Single substitutions in a minibinder against a Clostridium beijerinckii sensor histidine kinase

The target was a sensor histidine kinase from Clostridium beijerinckii, and the sequence used may represent one domain of the protein. The binding site lay where the face of a helix ran alongside an exposed β-strand edge.

Target sequence: MLNLSNYFRATLEIEGDFSTLKKELALIKAYVAIEQARFSNRLEVKFLIDDNLLDIKFPILVLQPIVENSIKHGILKKINGGIVTISIRNDENDVSIEISDNGVGFENADESLSTGLGLKNINNRLRLLYGESYSLNIVSSNNGSSVNFNIPK

Starting binder, 69 residues: MRLIFASDDTATFETDDGYEITVRALSPNRLEIVVRPLAGDAGPLSADEFLEAIRMFREILRARRRASQ

Backbone model:
Amino acid sequence: MLNLSNYFRATLEIEGDFSTLKKELALIKAYVAIEQARFSNRLEVKFLIDDNLLDIKFPILVLQPIVENSIKHGILKKINGGIVTISIRNDENDVSIEISDNGVGFENADESLSTGLGLKNINNRLRLLYGESYSLNIVSSNNGSSVNFNIPK
Amino acid sequence: MRLIFASDDTATFETDDGYEITVRALSPNRLEIVVRPLAGDAGPLSADEFLEAIRMFREILRARRRASQ
Repeated sequence: MLNLSNYFRATLEIEGDFSTLKKELALIKAYVAIEQARFSNRLEVKFLIDDNLLDIKFPILVLQPIVENSIKHGILKKINGGIVTISIRNDENDVSIEISDNGVGFENADESLSTGLGLKNINNRLRLLYGESYSLNIVSSNNGSSVNFNIPK
Repeated sequence: MRLIFASDDTATFETDDGYEITVRALSPNRLEIVVRPLAGDAGPLSADEFLEAIRMFREILRARRRASQ
């Protein structure tokens, strides 16, 4: 099943390994809107953005899968729903990205790299694009999860 | 897209697709953006309306700064 994120990516004419932050956020917003239409007030998504970063070069297939995991596997599995926060900020020579939720979490952060959540593939992609020092940091508990990483400016 | 509410640091917009987008300045360079459906049958949101809300918010802040000078 070709998901809606692939459709919107083609509509935005994104090519190669990289896009811009604003295009990736637009794809996420489109996905979020679809899930919010299905689940109404059970899903809140908050964007915390240094908007002077909107035009930076940004890797494809990194941000959106993390956000999808947080929504589908964290928030939507919780009866009363919850909040996903997508934070993107300047951090000296890097851009710092964090996707956090107050959902159900997962039992072991190391298991998230070995489970069907796809985080291992994303982690490998960051390392391939930027080197071994650029990888995901994952924290999870029964109160939610957080996936964070940096990219160079 | 139309403006529903504005204050010194916040603006709320309604999209044609039935979503509410609230943009708030946390600092000069940092925005908080919350998107919510206005009704349970809201349709798909265009990717362009998210970026348009950010752009309109920046214009509102510029206009307020000019008015305060």

All structures and binding effects were computed, with a model's assessment of the interface taking the place of measurement. Each design carried one substitution in the binder and was compared with the parent, the best design up to that point.

In the starting model, the binder's fourth strand paired with the target's strand edge through backbone hydrogen bonds, binder Leu31 to target Ile49 and binder Ile33 to target Phe47. The binder's helix lay against the target's helix, and binder Arg58 formed a salt bridge with target Asp51.

The first design, R30K, produced a large predicted loss. On the binder's pairing strand, Arg30 had formed a salt bridge with target Asp50 and hydrogen bonds to target Ser87 and the backbone of Leu48 and Ile88. Lysine kept the charge without arginine's flat guanidinium group, but the variant could not be placed reliably on the target, so the cause remained unclear.

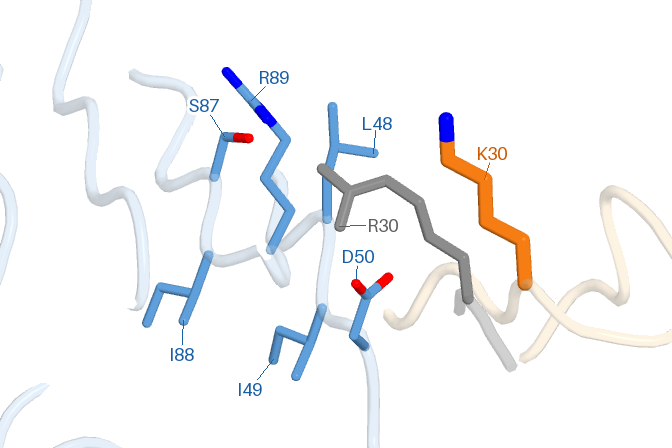
R30K overlaid on the parent's pose near target Leu48, Asp50, Ser87 and Ile88, with the old side chain gray, the new one orange and target residues blue. These views use one predicted model apiece and draw its polar contacts as dashes; only those that persist from model to model count as bonds in the text.

F50Y, in the binder's helix, was predicted to be severely damaging. Phe50 had rested against target Lys29 and Phe47, between the target's helix and strand, and the tyrosine design gave no dependable complex. The added hydroxyl may have lacked room or a hydrogen-bond partner in this largely nonpolar space.

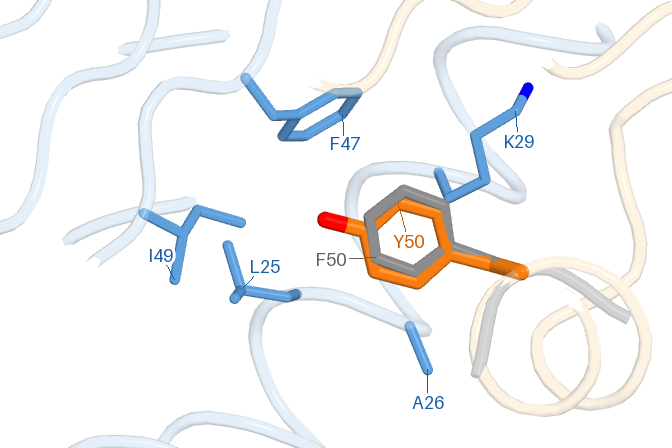
F50Y overlaid on the parent's pose, with target Leu25, Lys29, Phe47 and Ile49.

With A47V, predicted affinity decreased sharply. Ala47, near the start of the binder's helix, had touched target Ala26, whereas the variant had no well-defined binding mode. Valine branches right next to the backbone, a shape that helices disfavor and that may have fitted poorly so close to the target.

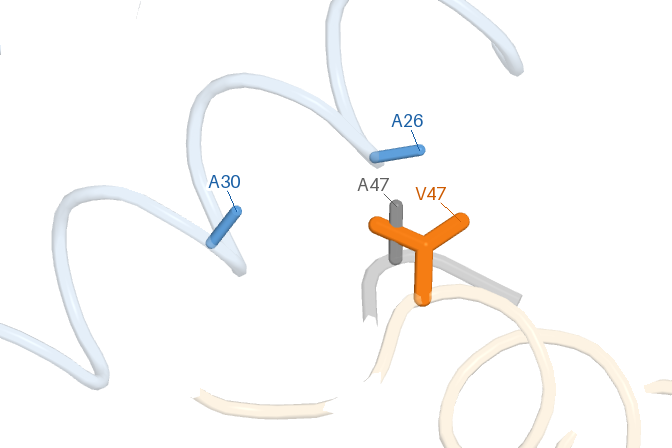
A47V overlaid on the parent's pose, beside target Ala26 and Ala30.

I33W also brought a large predicted loss. Binder Ile33 had met target Phe47 with both its backbone and its side chain. No trustworthy arrangement emerged with tryptophan, whose double ring was probably too bulky for a position where the two strands had to meet.

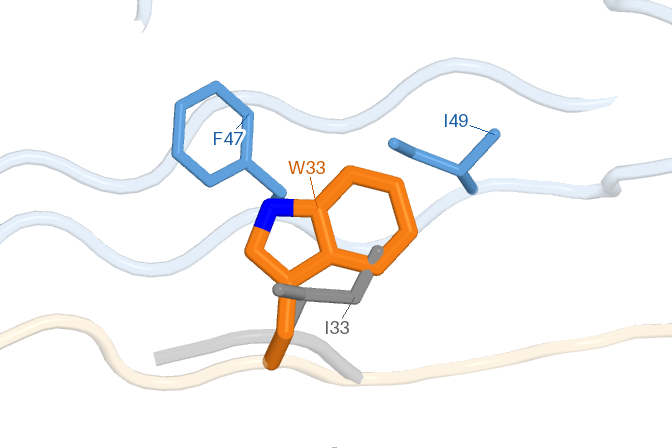
I33W overlaid on the parent's pose, next to target Phe47 and Ile49.

Shortening a side chain on the binder's helix with L51A was predicted to be highly damaging. Leu51 had leaned on target Lys22, and without it the binder's placement became uncertain. A methyl group was presumably too small to cover this part of the target's helix.

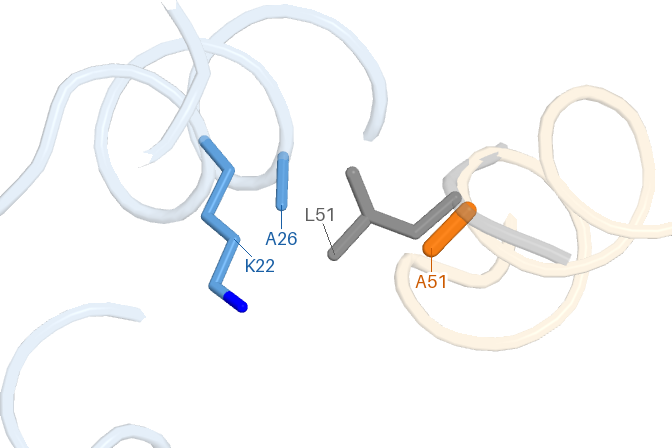
L51A overlaid on the parent's pose, facing target Lys22 and Ala26.

V35Q gave a large predicted gain. Toward the end of the binder's pairing strand, Val35 had contacted target Lys29 and made a backbone hydrogen bond to target Gln36. Glutamine kept both, reached target Val32, and added hydrogen bonds to Lys29 and Gln36. Its length and amide tip seemed to suit a patch offering both nonpolar surface and polar partners. This design became the parent.

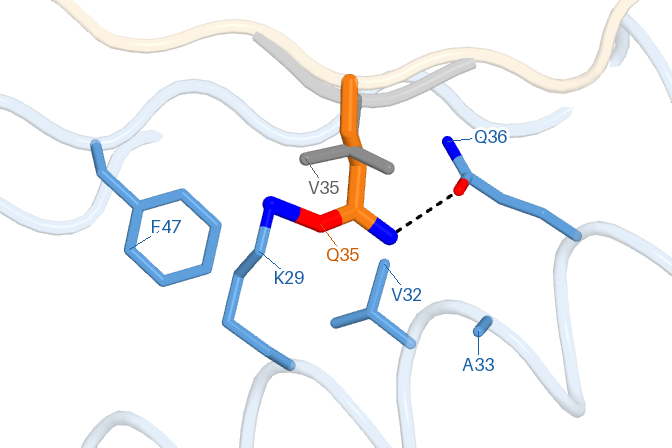
V35Q among target Lys29, Val32, Ala33 and Gln36.

The charge reversal E32R decreased predicted affinity. Glu32, on the pairing strand, had touched target Leu48 and formed a salt bridge with target Lys46. The variant was modelled in a different pose, with Arg32 against target Thr11 and in a salt bridge with target Glu13. Repulsion from Lys46 may have disfavored the original arrangement.

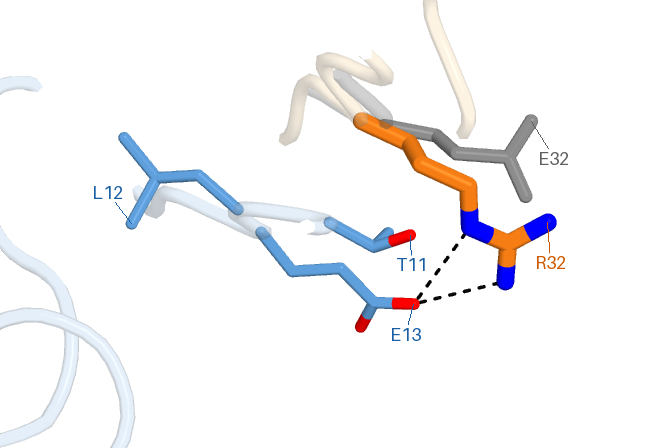
E32R with the old binder overlaid on the new pose, near target Thr11, Leu12 and Glu13.

E32Q was predicted to be tolerated, with essentially no change, and the parent was kept. Binder Gln32 still touched target Leu48 but lost the salt bridge to Lys46. That bridge therefore appeared dispensable, suggesting that arginine's problem had been its positive charge or size.

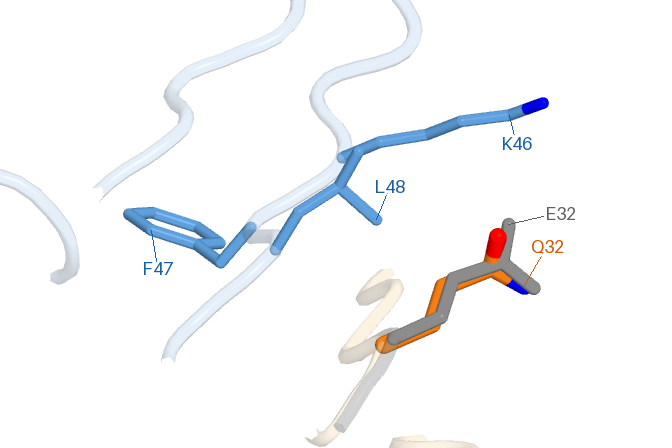
E32Q beside target Lys46, Phe47 and Leu48.

For I33R, the predicted loss was large. The parent's Ile33 had been hydrogen-bonded through its backbone to target Phe47, while the variant found no convincing fit. Arginine would have brought a long, charged side chain into largely nonpolar surroundings near target Lys29, a plausible source of the penalty.

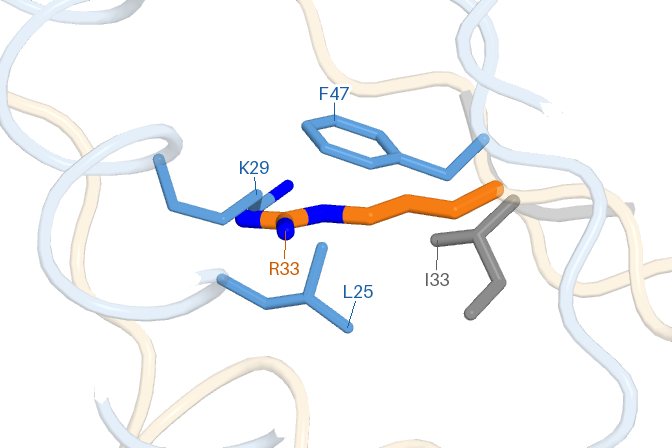
I33R overlaid on the parent's pose, with target Leu25, Lys29 and Phe47.

I33L left predicted affinity about the same and was not carried forward. Leucine preserved the backbone pairing with target Phe47 and lay against that residue, while binder Ile54 picked up a contact with target Asp51. Taken with tryptophan and arginine, this suggested that the position needed a medium-sized aliphatic side chain.

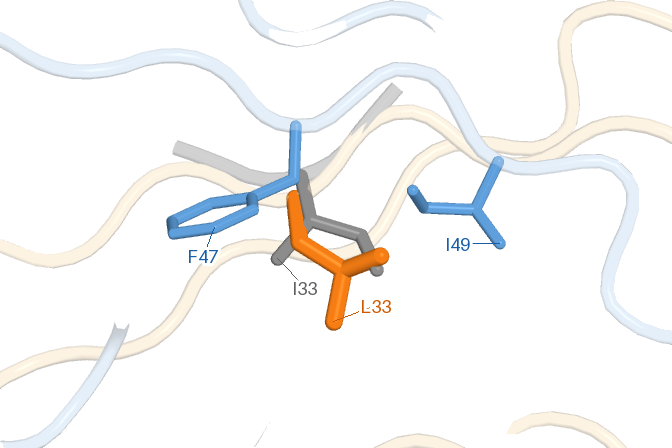
L33 from the I33L substitution, next to target Phe47 and Ile49.

The reverse exchange nearby on the strand, L31I, was predicted to be damaging. Like the leucine, binder Ile31 paired with the backbone of target Ile49 and touched target Asp51. It also gained a packing contact with Ile49, as binder Ile33 did with target Phe47. These contacts did not explain the loss, and showed that extra contact need not improve a design.

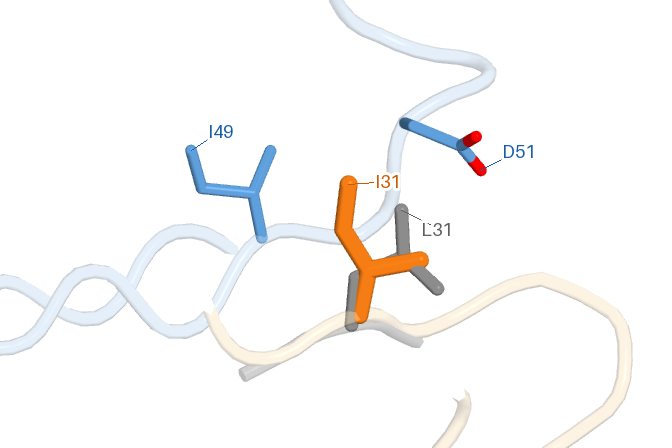
L31I alongside target Ile49 and Asp51.

L45F, in the loop before the binder's helix, was predicted to be tolerated but offered no gain, so it was set aside. Leu45 had touched target Lys29 and Ala33, whereas phenylalanine made no consistent contact with the target. The leucine's contacts may thus have contributed little.

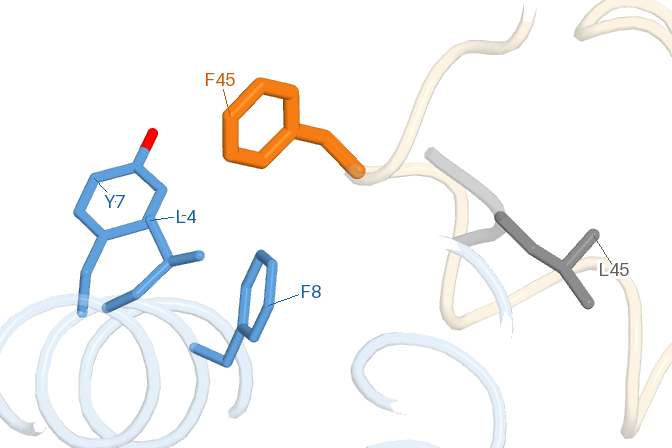
L45F with the old binder overlaid on the new pose, shown with target Leu4, Tyr7 and Phe8.

R30P resulted in a predicted loss. Proline gave up the arginine's hydrogen bonds and salt bridge and instead touched target Leu48, Ile49 and Arg89. Binder Asn29 lost its backbone hydrogen bond with target Asp51, and the binder's helix lost contact with target Ala26 while gaining contacts with Asp51 and Leu54. Proline's rigid ring and missing backbone NH may have distorted the start of the pairing strand.

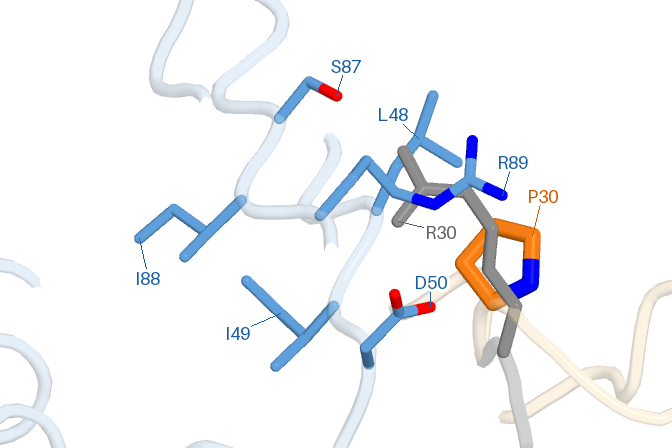
R30P near target Leu48, Ile49, Asp50 and Arg89.

L51F was predicted to be advantageous. Where binder Leu51 had reached only target Lys22, phenylalanine also covered Leu25, Ala26 and Leu54. Binder Ile33 gained contacts with target Phe47 and Ile49, and binder Ile54 with target Asp51. In exchange, binder Asn29 lost its backbone bond to target Asp51, and binder Gln35 and Ala47 lost packing against target Lys29 and Ala26, respectively. The ring apparently filled a hydrophobic patch that leucine had only partly covered, consistent with the earlier loss from alanine. The new parent was V35Q+L51F.

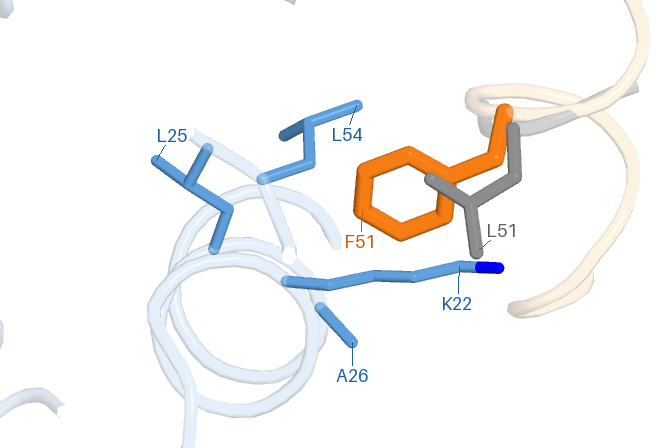
L51F against target Lys22, Leu25, Ala26 and Leu54.

When R30K was introduced into this parent, predicted affinity again decreased steeply. Binder Arg30 had still held its polar network around target Asp50 and Ser87, and the lysine design once more lacked a reliable pose. The two substitutions already adopted did not rescue it.

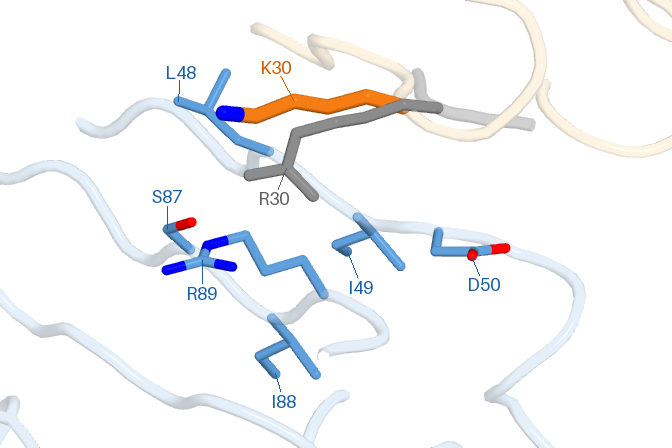
R30K near target Leu48, Asp50, Ser87 and Ile88.

A47D produced a predicted gain. In this parent, binder Ala47 had only grazed target Lys29. Aspartate formed a salt bridge with that lysine and made contact with target Ala26, although binder Ser46 lost a backbone hydrogen bond to Lys29. Unlike valine, aspartate offered a complementary charge and generally sits well in a helix's first turn, either of which could have helped. The parent became V35Q+A47D+L51F.

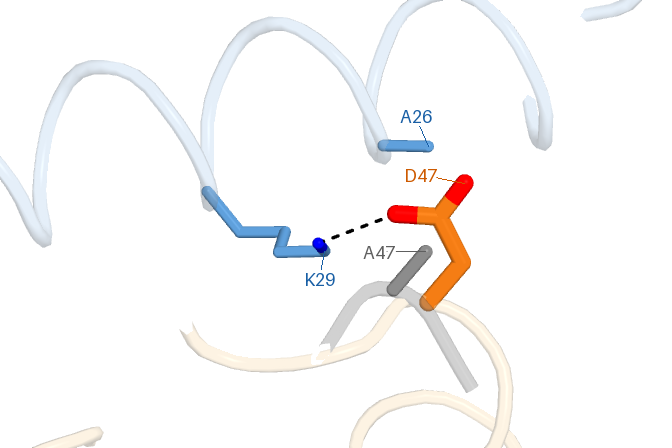
A47D beside target Ala26 and Lys29.

R30L was predicted to be tolerated, with no clear change, and was not adopted. Leucine replaced the arginine's polar network with packing against target Leu48, Ile49 and Arg89, and binder Leu26 also came to touch target Leu48. Nonpolar contact could apparently compensate for the network, so missing hydrogen bonds alone could not account for the lysine and proline results.

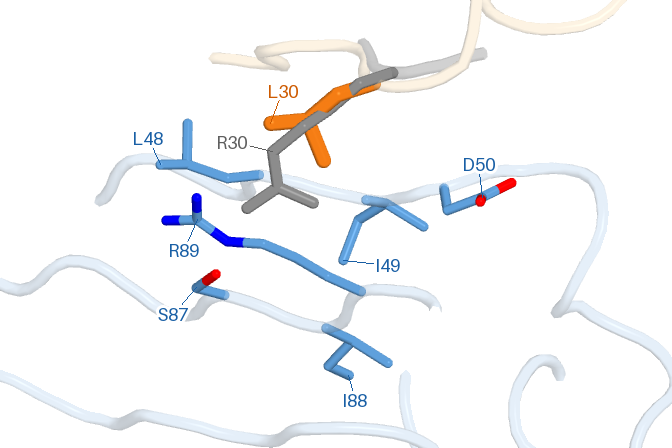
R30L among target Leu48, Ile49, Asp50 and Arg89.

Predicted affinity was essentially unchanged by Y19W, and the parent stayed. On the binder's third strand, Tyr19 had touched target Ala33, and tryptophan extended that contact to target Gln36. This spot seemed to have room for a larger ring without rewarding it.

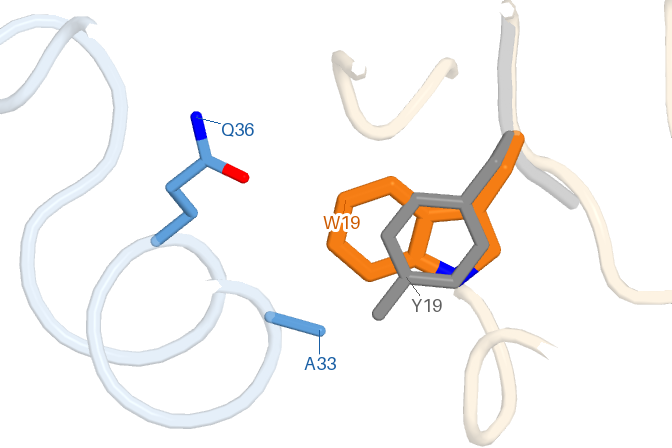
Y19W next to target Ala33 and Gln36.

N29D was predicted to be neutral and was not retained. In the binder loop leading into the pairing strand, asparagine and aspartate alike only brushed target Ile49, Asp50 and Asp51. The new charge was probably too loosely engaged for the two target aspartates to matter.

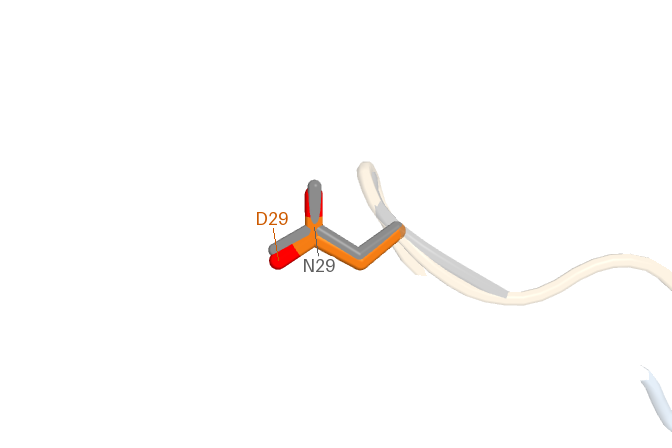
N29D, with no target residue close enough to be drawn.

The best design overall was V35Q+A47D+L51F, which showed a large predicted gain over the starting binder and a confidently modelled interface.

Final binder: MRLIFASDDTATFETDDGYEITVRALSPNRLEIVQRPLAGDAGPLSDDEFFEAIRMFREILRARRRASQ

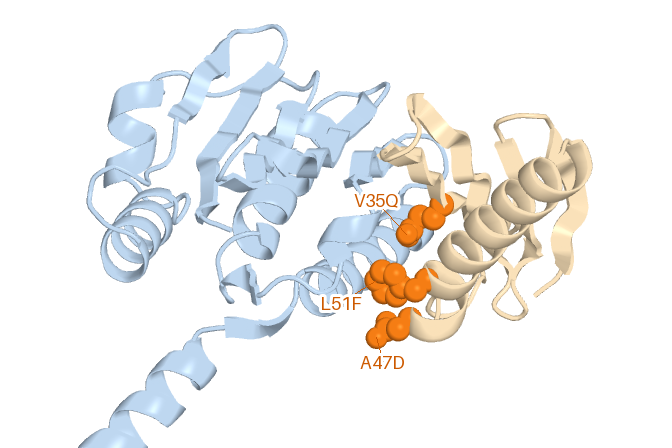
The final complex, with the target pale blue, the binder pale orange and the side chains that differ from the start as orange spheres.

The predictions favored a binder that paired with the target's strand edge at Phe47 and Ile49 while covering the neighboring helix. On the binder's strand, they favored leucine at 31, isoleucine or leucine at 33, and glutamine at 35 to hydrogen-bond with target Lys29 and Gln36. Position 30 accepted arginine or leucine, and position 32 glutamate or glutamine. On the binder's helix, they favored aspartate at 47 opposite target Lys29, phenylalanine at 50 against target Lys29 and Phe47, and phenylalanine at 51 across target Lys22, Leu25, Ala26 and Leu54. Binder positions 19, 29 and 45 were indifferent to the one change tried at each.

The predictions argued against lysine or proline at binder position 30, isoleucine at 31, arginine at 32, very bulky or positively charged residues at 33, valine at 47, an added hydroxyl at 50 and a small side chain at 51.